# Fitting an antibody to a mixed surface on Streptomyces thioredoxin

The site on Streptomyces thioredoxin posed a problem of mixed chemistry. An exposed tryptophan and several aliphatic side chains lay beside an acidic loop, with lysines and an arginine nearby. A binder had to cover the greasy parts without burying any charge that lacked a partner.

The target sequence was: MSLPSTRRFSKPRSPVLVAFGATWCGPCKQMEPILEDIAATYDGKAAVVRVDIDESPNTTRKYGIKSVPTHLMFRQGQKAGAQQGVTSKDTLVNLLDPLS

The starting antibody Fv was: VH: QVQLTESGPGLVAPSQSLSITCTVSGFSLEDYSVHWVRQPPGKGLEWLVVIFFVFPDKYNSALKSRLSISKDNSKSQVFLKMNSLQTDDTAMYYCARIPKEHYWGQGTTLTVSS VL: DIELTQSPATLSVTPGDSVSLSCRASQSVSDSLHWYQQKSHESPRLLIKYASTLASGIPSRFSGSGSGTDFTLSINSVETEDFGMYFCQQPYNKPFTFGGGTKLEIK

Backbone model:
Amino acid sequence: MSLPSTRRFSKPRSPVLVAFGATWCGPCKQMEPILEDIAATYDGKAAVVRVDIDESPNTTRKYGIKSVPTHLMFRQGQKAGAQQGVTSKDTLVNLLDPLS
Amino acid sequence: QVQLTESGPGLVAPSQSLSITCTVSGFSLEDYSVHWVRQPPGKGLEWLVVIFFVFPDKYNSALKSRLSISKDNSKSQVFLKMNSLQTDDTAMYYCARIPKEHYWGQGTTLTVSS
Amino acid sequence: DIELTQSPATLSVTPGDSVSLSCRASQSVSDSLHWYQQKSHESPRLLIKYASTLASGIPSRFSGSGSGTDFTLSINSVETEDFGMYFCQQPYNKPFTFGGGTKLEIK
Repeated sequence: MSLPSTRRFSKPRSPVLVAFGATWCGPCKQMEPILEDIAATYDGKAAVVRVDIDESPNTTRKYGIKSVPTHLMFRQGQKAGAQQGVTSKDTLVNLLDPLS
Repeated sequence: QVQLTESGPGLVAPSQSLSITCTVSGFSLEDYSVHWVRQPPGKGLEWLVVIFFVFPDKYNSALKSRLSISKDNSKSQVFLKMNSLQTDDTAMYYCARIPKEHYWGQGTTLTVSS
Repeated sequence: DIELTQSPATLSVTPGDSVSLSCRASQSVSDSLHWYQQKSHESPRLLIKYASTLASGIPSRFSGSGSGTDFTLSINSVETEDFGMYFCQQPYNKPFTFGGGTKLEIK
């Protein structure tokens, strides 16, 4: 196993919210405006990364994703939380920034 | 090497049922979705159904009452079943792995004729 | 169902010509539009995914553009091996429909 396999990304300092989805996923489309808003709000402080399960099957398997949408929270390169299904901005913000 | 191979009965009488098997190798059905697509002679492609590697299975609504799809991960096989066959179900039937790189089987011909 | 309308139905060209094939969706599919090539007696082959991304192993003379409802496949300087059928498909909403196809044939 080798996550992360590259030296450049072995110790990310900023939090990363990873959104797993697919083009055919209606609920994933519902989440897109919320993810865009969070990305804009936290620009420079945290990253929002999208993973298309059809284009990244190895990553999808690695994190045991069994349904979409699914959101994973990473801090310091470590999984720090998860949320499955459609949710509110506040729920994702609490995952991303629990002291806010 | 990723490979998909369809196998089926070839010739079937009207009103009967069809079972076509897609046997895959070079990948796991737990990691990839498999689609069924058909092509009548000299005609275009018609998407039928997908079995997703994540939840849930989906069908073409026009054919839904006559179709079922299932798989056996341990045998690396996907099964398409279709009931109440008519002559206009005559087509080449393909299975395909979609995501990432799209791999298609060679197809198997079904002829529905008296 | 999202209907994909391809035009023209047939396009007759001489090798070396440059051509454009059209695919129009009945409602927006964002950039979720694939292009396939199918030669006689062969399975479909992916050319372009997500409107503009060239699939692995596909020559650079193929390119795709468009978003929403209007999409174009372009072939710069058609080669003899490019003759055959071309289909668009949307993986945006089930059923994942295909267009009716454009036949590219030698003039």

The structures and outcomes described here were all computed, so they are predictions of binding rather than measurements. Heavy- and light-chain residues carry the prefixes H: and L:, target residues carry none, and numbering runs sequentially along each chain, not by an antibody scheme.

In the starting model, CDR-H2 lay against W24, I53, T60 and K66, while CDR-H1 met P57 and R61 on a helix. CDR-H3 sat at D54, and L:K49 and L:Y50 held the neighboring E55. CDR-L3 reached T23, W24 and K29. In each round a script made substitutions in the baseline, meaning the best design so far, and the variant was compared with it.

## The heavy chain around I53 and D54

Round 1 tried H:K100->L, and the modelled interface deteriorated sharply. This CDR-H3 lysine had made a backbone-to-backbone hydrogen bond with D54, whereas the leucine variant could not be placed on the target with confidence. Leucine has the same backbone groups, so that bond alone did not explain the loss. A positive charge may have mattered beside the acidic D54 and E55, or the lysine may have supported the loop's shape. The baseline was kept.

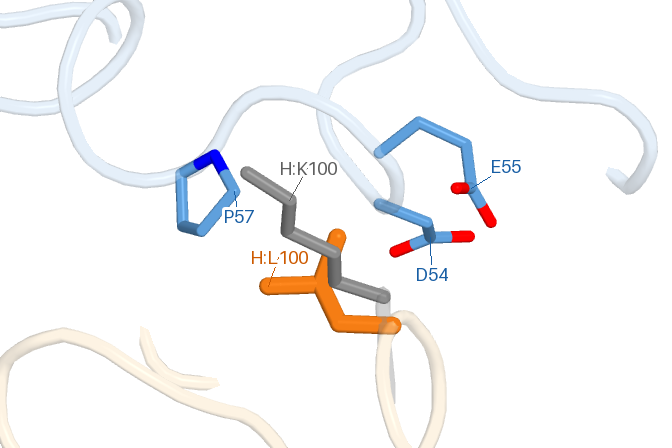
H:K100->L is laid onto the earlier design's pose near D54, E55 and P57, with the old side chain in gray, the new one in orange and target residues in blue. Throughout, dashed lines are the polar contacts of just the one model drawn; the text counts only contacts that most of the models share.

With H:F53->L in round 2, the modelled interface deteriorated, and the baseline stood. The CDR-H2 phenylalanine had rested against I53 and T60, but the variant had no reliable docking arrangement. Leucine is also hydrophobic, which suggested that the position needed the reach or flat face of a ring.

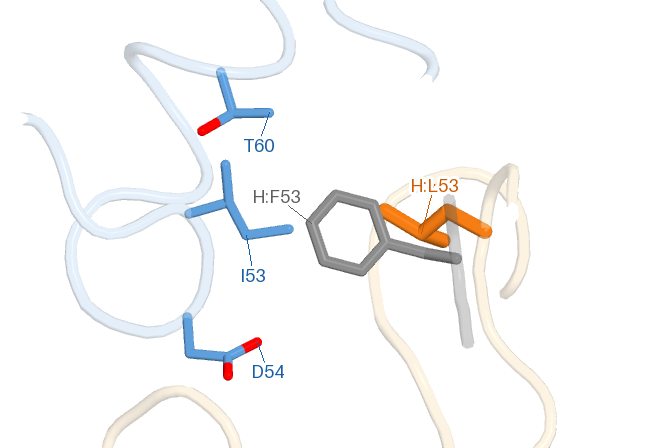
H:F53->L is laid onto the earlier design's pose beside I53, D54 and T60.

## The light chain at T23 and K29

In round 3, L:S32->D made the modelled interface worse and was dropped. The CDR-L1 serine had only grazed T23, and with aspartate the position of the antibody became uncertain. So faint a contact explained little, although a carboxylate would be costly to shield from water beside a neutral threonine.

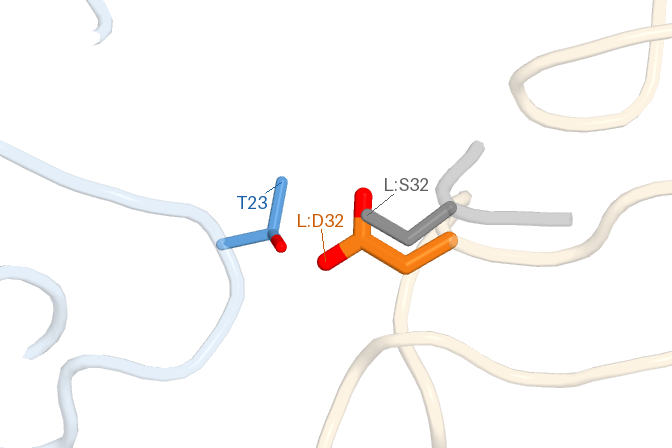
L:S32->D is shown next to T23.

Round 4 introduced L:Y92->R, and the modelled interface deteriorated here too. The CDR-L3 tyrosine had lain against K29 and hydrogen-bonded to it through its own backbone. An aromatic ring is a good surface for the long hydrocarbon stem of a lysine. Arginine, which gave no dependable pose, removed that surface and may have added charge repulsion. The tyrosine stayed.

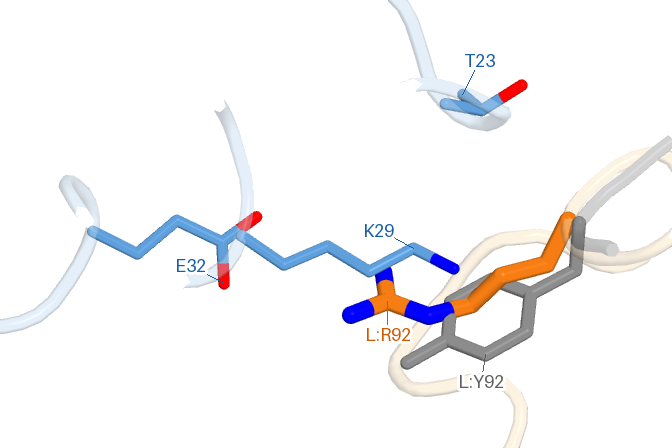
L:Y92->R is shown with T23, K29 and E32.

## The I65 loop and the charged rim

The substitution in round 5 was H:V54->I, which improved the modelled interface. Valine had packed against I53 and K66, and isoleucine kept both while also reaching I65. Next door, H:F55 gave up a backbone hydrogen bond with K66 and came to rest on S67. The additional carbon probably filled out the hydrophobic surface between the two target isoleucines. This variant became the baseline.

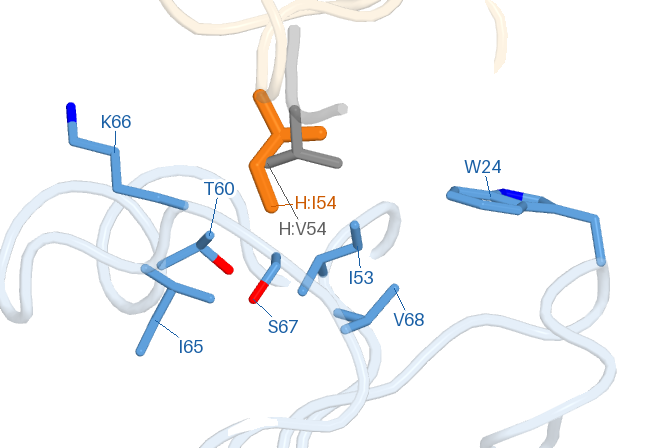
H:V54->I is shown among W24, I53, T60 and the stretch from I65 to V68.

Round 6 repeated H:K100->L on the new baseline, and the modelled interface again deteriorated severely. In this background the lysine had only brushed D54 and E55, yet replacing it still left no credible complex. That favored an explanation based on longer-range attraction or loop conformation over any single bond. The lysine was retained.

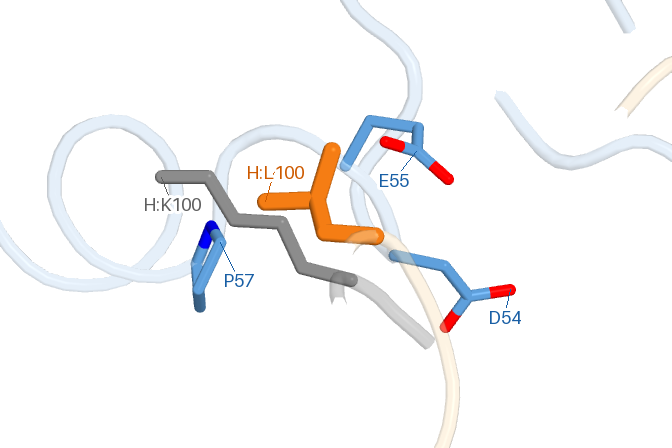
H:K100->L is laid onto the preceding baseline's pose, with D54, E55 and P57 drawn.

A large deterioration of the modelled interface followed L:Y92->E in round 7, and the variant was discarded. The tyrosine had still been packing and hydrogen-bonding with K29. Glutamate might have paired with that lysine, but no convincing pose emerged. Since both a positive and a negative replacement had done poorly, the loss of the ring was the simpler explanation.

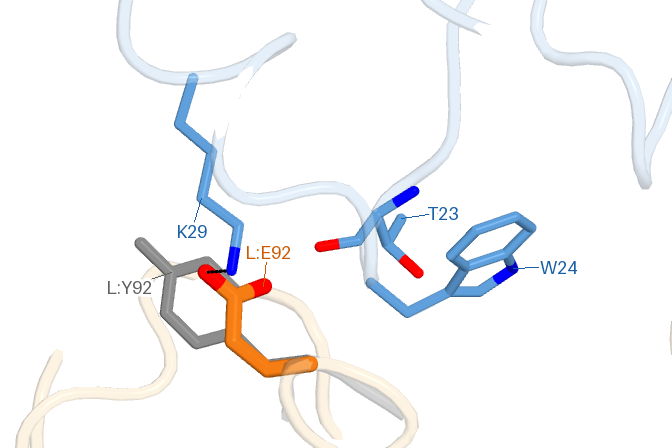
L:Y92->E is shown with T23, W24 and K29.

Round 8 made H:D31->E, and the modelled interface deteriorated badly. The CDR-H1 aspartate had formed a salt bridge with R61, while the glutamate variant could not be docked with any certainty. The charge was unchanged, so the likely difficulty was geometric: one more methylene moves the carboxylate and adds flexibility. The baseline kept its aspartate.

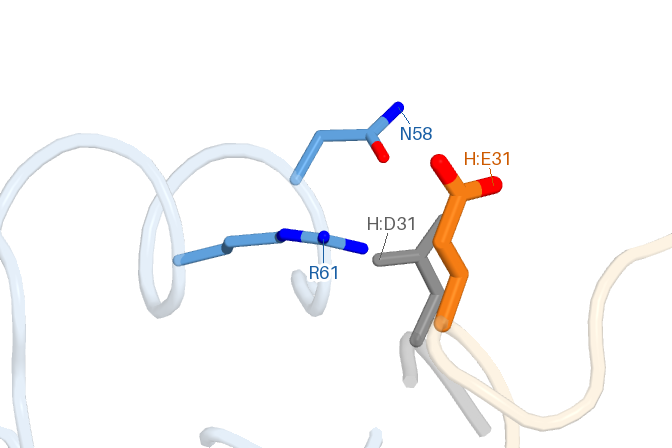
H:D31->E is shown near N58 and R61.

Round 9 combined L:S32->F/L:N93->H, leaving the modelled interface far worse. The serine had been in marginal contact with T23, and the asparagine had hydrogen-bonded to K29. The double variant had no well-defined pose. Phenylalanine may have crowded the edge of the site, or histidine may have been a poorer partner for the lysine, but the two effects could not be separated. Neither was kept.

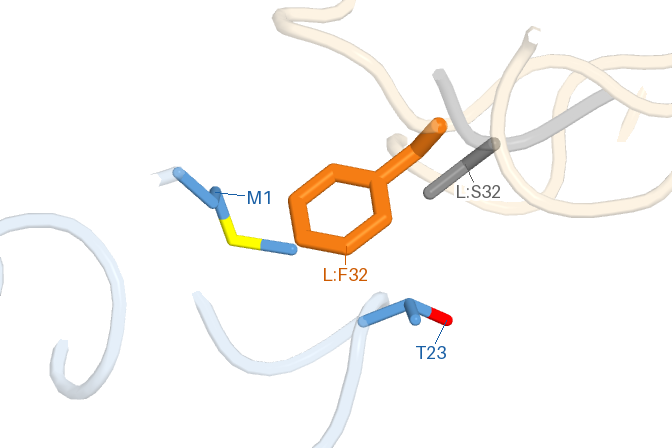
L:S32->F, one of the round's two substitutions, is shown with M1 and T23.

## CDR-H2 and its neighbors around W24

In round 10, H:F52->H/H:F53->Y improved the modelled interface. H:F52 had packed on W24, and histidine preserved that contact while adding a hydrogen bond to D54. H:F53, which by then lay against P57 and T60, became a tyrosine that stayed on P57 and hydrogen-bonded to the backbone of I53. Both substitutions kept a ring and supplied a polar group, a sensible match for the border between hydrophobic and acidic surface.

The surroundings adjusted as well. H:D31 gained a backbone hydrogen bond to R61 as H:E30 lost a salt bridge to it, and H:F55 picked up I53 and V68 as H:I54 left I53 and I65. Neither substitution was tested alone, so the credit belonged to the pair, which entered the baseline together.

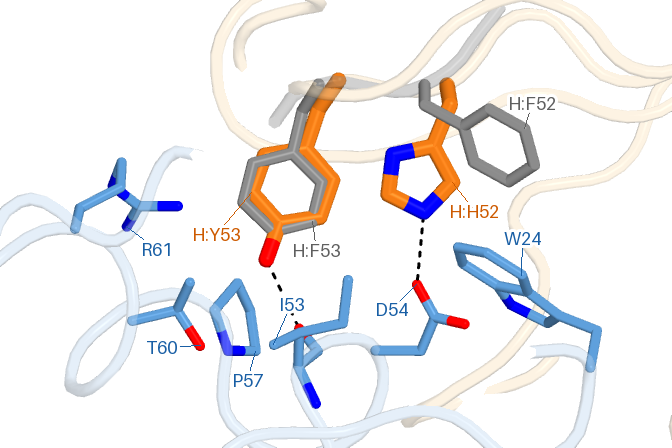
H:F52->H/H:F53->Y is shown against W24, I53, D54, P57, T60 and R61.

Round 11 brought H:F55->L, and the modelled interface improved further. Phenylalanine had spread across W24, I53, K66, S67 and V68. Leucine touched only W24 and I53, while H:Y53 gained packing against I53. The smaller side chain may have let the loop settle more closely on the hydrophobic center, a reminder that touching more residues need not mean fitting better. The leucine was carried forward.

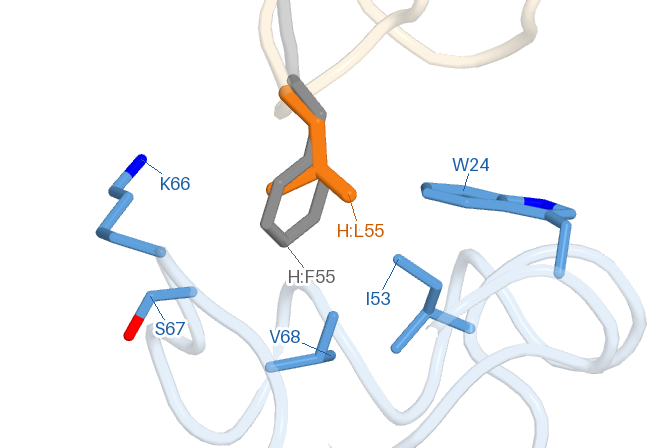
H:F55->L is shown with W24, I53, K66, S67 and V68.

The modelled interface deteriorated steeply with H:S33->G in round 12. This CDR-H1 serine had made only a glancing contact with D54, and glycine made no consistent one. The damage appeared elsewhere, as H:Y53 lost its packing on I53, H:I54 on K66 and H:P99 on E55. Removing the side chain and freeing the backbone may have loosened the support for the adjacent loops. The serine remained.

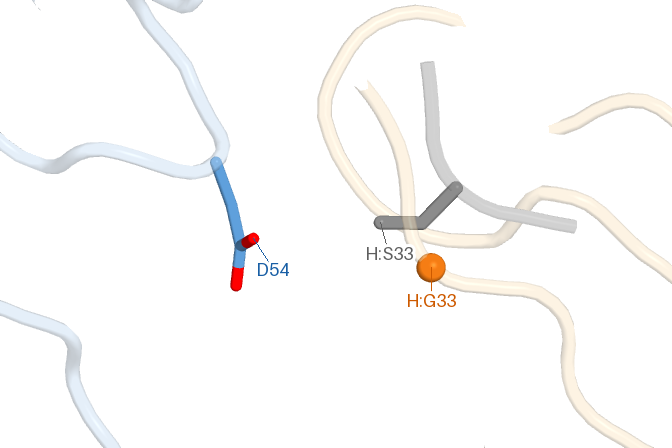
H:S33->G is shown beside D54.

Round 13 tested L:K94->A, which left the modelled interface essentially unchanged. The CDR-L3 lysine had skimmed W24, and alanine had no persistent contact. Some heavy-chain packing was reshuffled: H:D31 moved from R61 to P57, H:I54 moved from K66 to R61, H:Y32 left P57, and H:H52 regained W24. The lysine appeared to contribute little, but the variant offered no advantage and was not adopted.

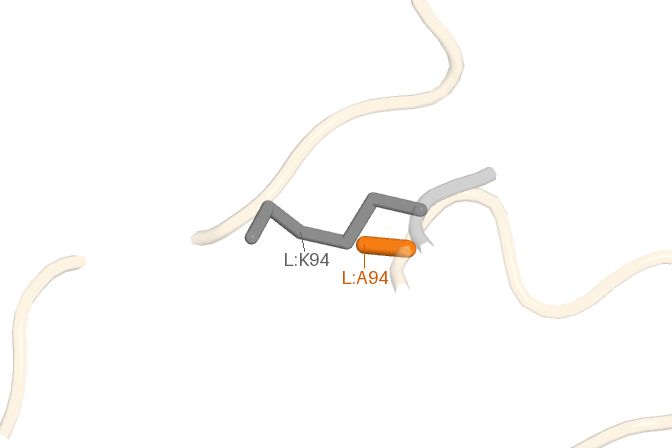
L:K94->A is shown with the old binder laid onto the new pose and no target residue close enough to draw.

After H:I54->M in round 14, the modelled interface held about level. Isoleucine had been packing against T60 and K66, and methionine did the same. Together with the earlier gain over valine, this suggested that the position wanted adequate hydrophobic reach and was fairly tolerant of shape. Isoleucine stayed in the baseline.

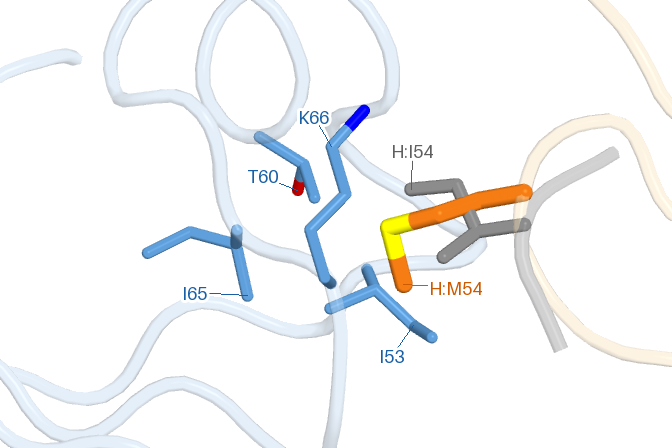
H:I54->M is shown with I53, T60, I65 and K66.

Round 15 tried H:H52->K and produced a severe deterioration of the modelled interface. Histidine had hydrogen-bonded to D54, and although lysine could in principle form a salt bridge there, the variant had no trustworthy pose. Phenylalanine and histidine had both been accommodated, so a ring beside W24 seemed to matter more than a charge opposite D54. The baseline was unchanged.

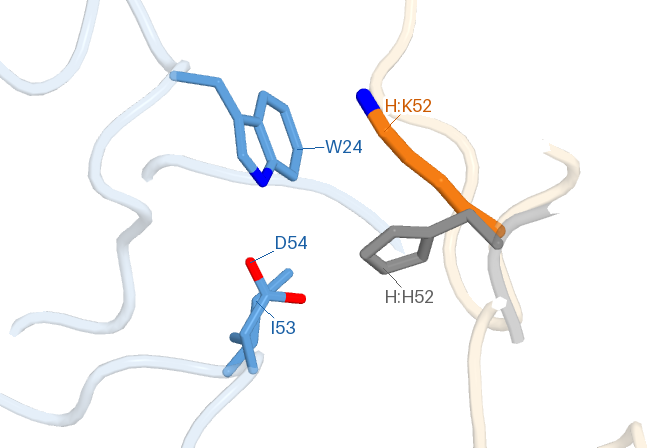
H:H52->K is shown with W24, I53 and D54.

## What the site asks of a binder

The best design was the one from round 11, carrying H:F52->H/H:F53->Y/H:V54->I/H:F55->L, all in CDR-H2. Its modelled interface was far better than that of the start, though the prediction itself was only moderately confident.

Its sequence was: VH: QVQLTESGPGLVAPSQSLSITCTVSGFSLEDYSVHWVRQPPGKGLEWLVVIHYILPDKYNSALKSRLSISKDNSKSQVFLKMNSLQTDDTAMYYCARIPKEHYWGQGTTLTVSS VL: DIELTQSPATLSVTPGDSVSLSCRASQSVSDSLHWYQQKSHESPRLLIKYASTLASGIPSRFSGSGSGTDFTLSINSVETEDFGMYFCQQPYNKPFTFGGGTKLEIK

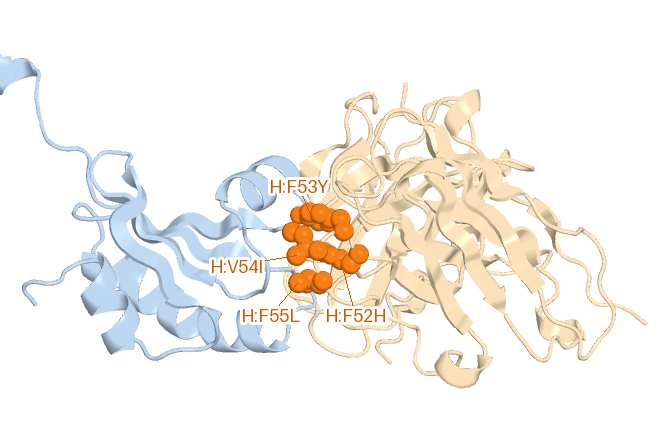
The whole final complex is shown with the target in pale blue, the binder in pale orange and the side chains that differ from the start as orange spheres.

The predictions favored rings with hydrogen-bonding groups where the hydrophobic patch met the acidic loop: H:H52 toward D54, and H:Y53 over P57 and toward the backbone of I53. Beside them, they favored aliphatic side chains, with isoleucine or methionine at H:54 against T60 and K66, and leucine at H:55 against W24 and I53.

Around that center, they favored a short acid at H:31 for R61, serine at H:33, lysine at H:100 near the acidic loop, and tyrosine at L:92 against K29. L:K49 and L:Y50 at E55, H:P99 at D54 and E55, and L:F96 on W24 also carried the modelled interface, but were never varied. L:N93 hydrogen-bonded to K29 and was changed only as part of a pair, while L:94 tolerated alanine.

The predictions argued against trading the rings at H:52, H:53 or L:92 for charged or aliphatic side chains, lengthening the acid at H:31, putting an acid at L:32, or using glycine at H:33 or leucine at H:100. An opposite charge on the target was not reason enough to add one to the binder, and even a residue that hardly touched the target could be costly to replace.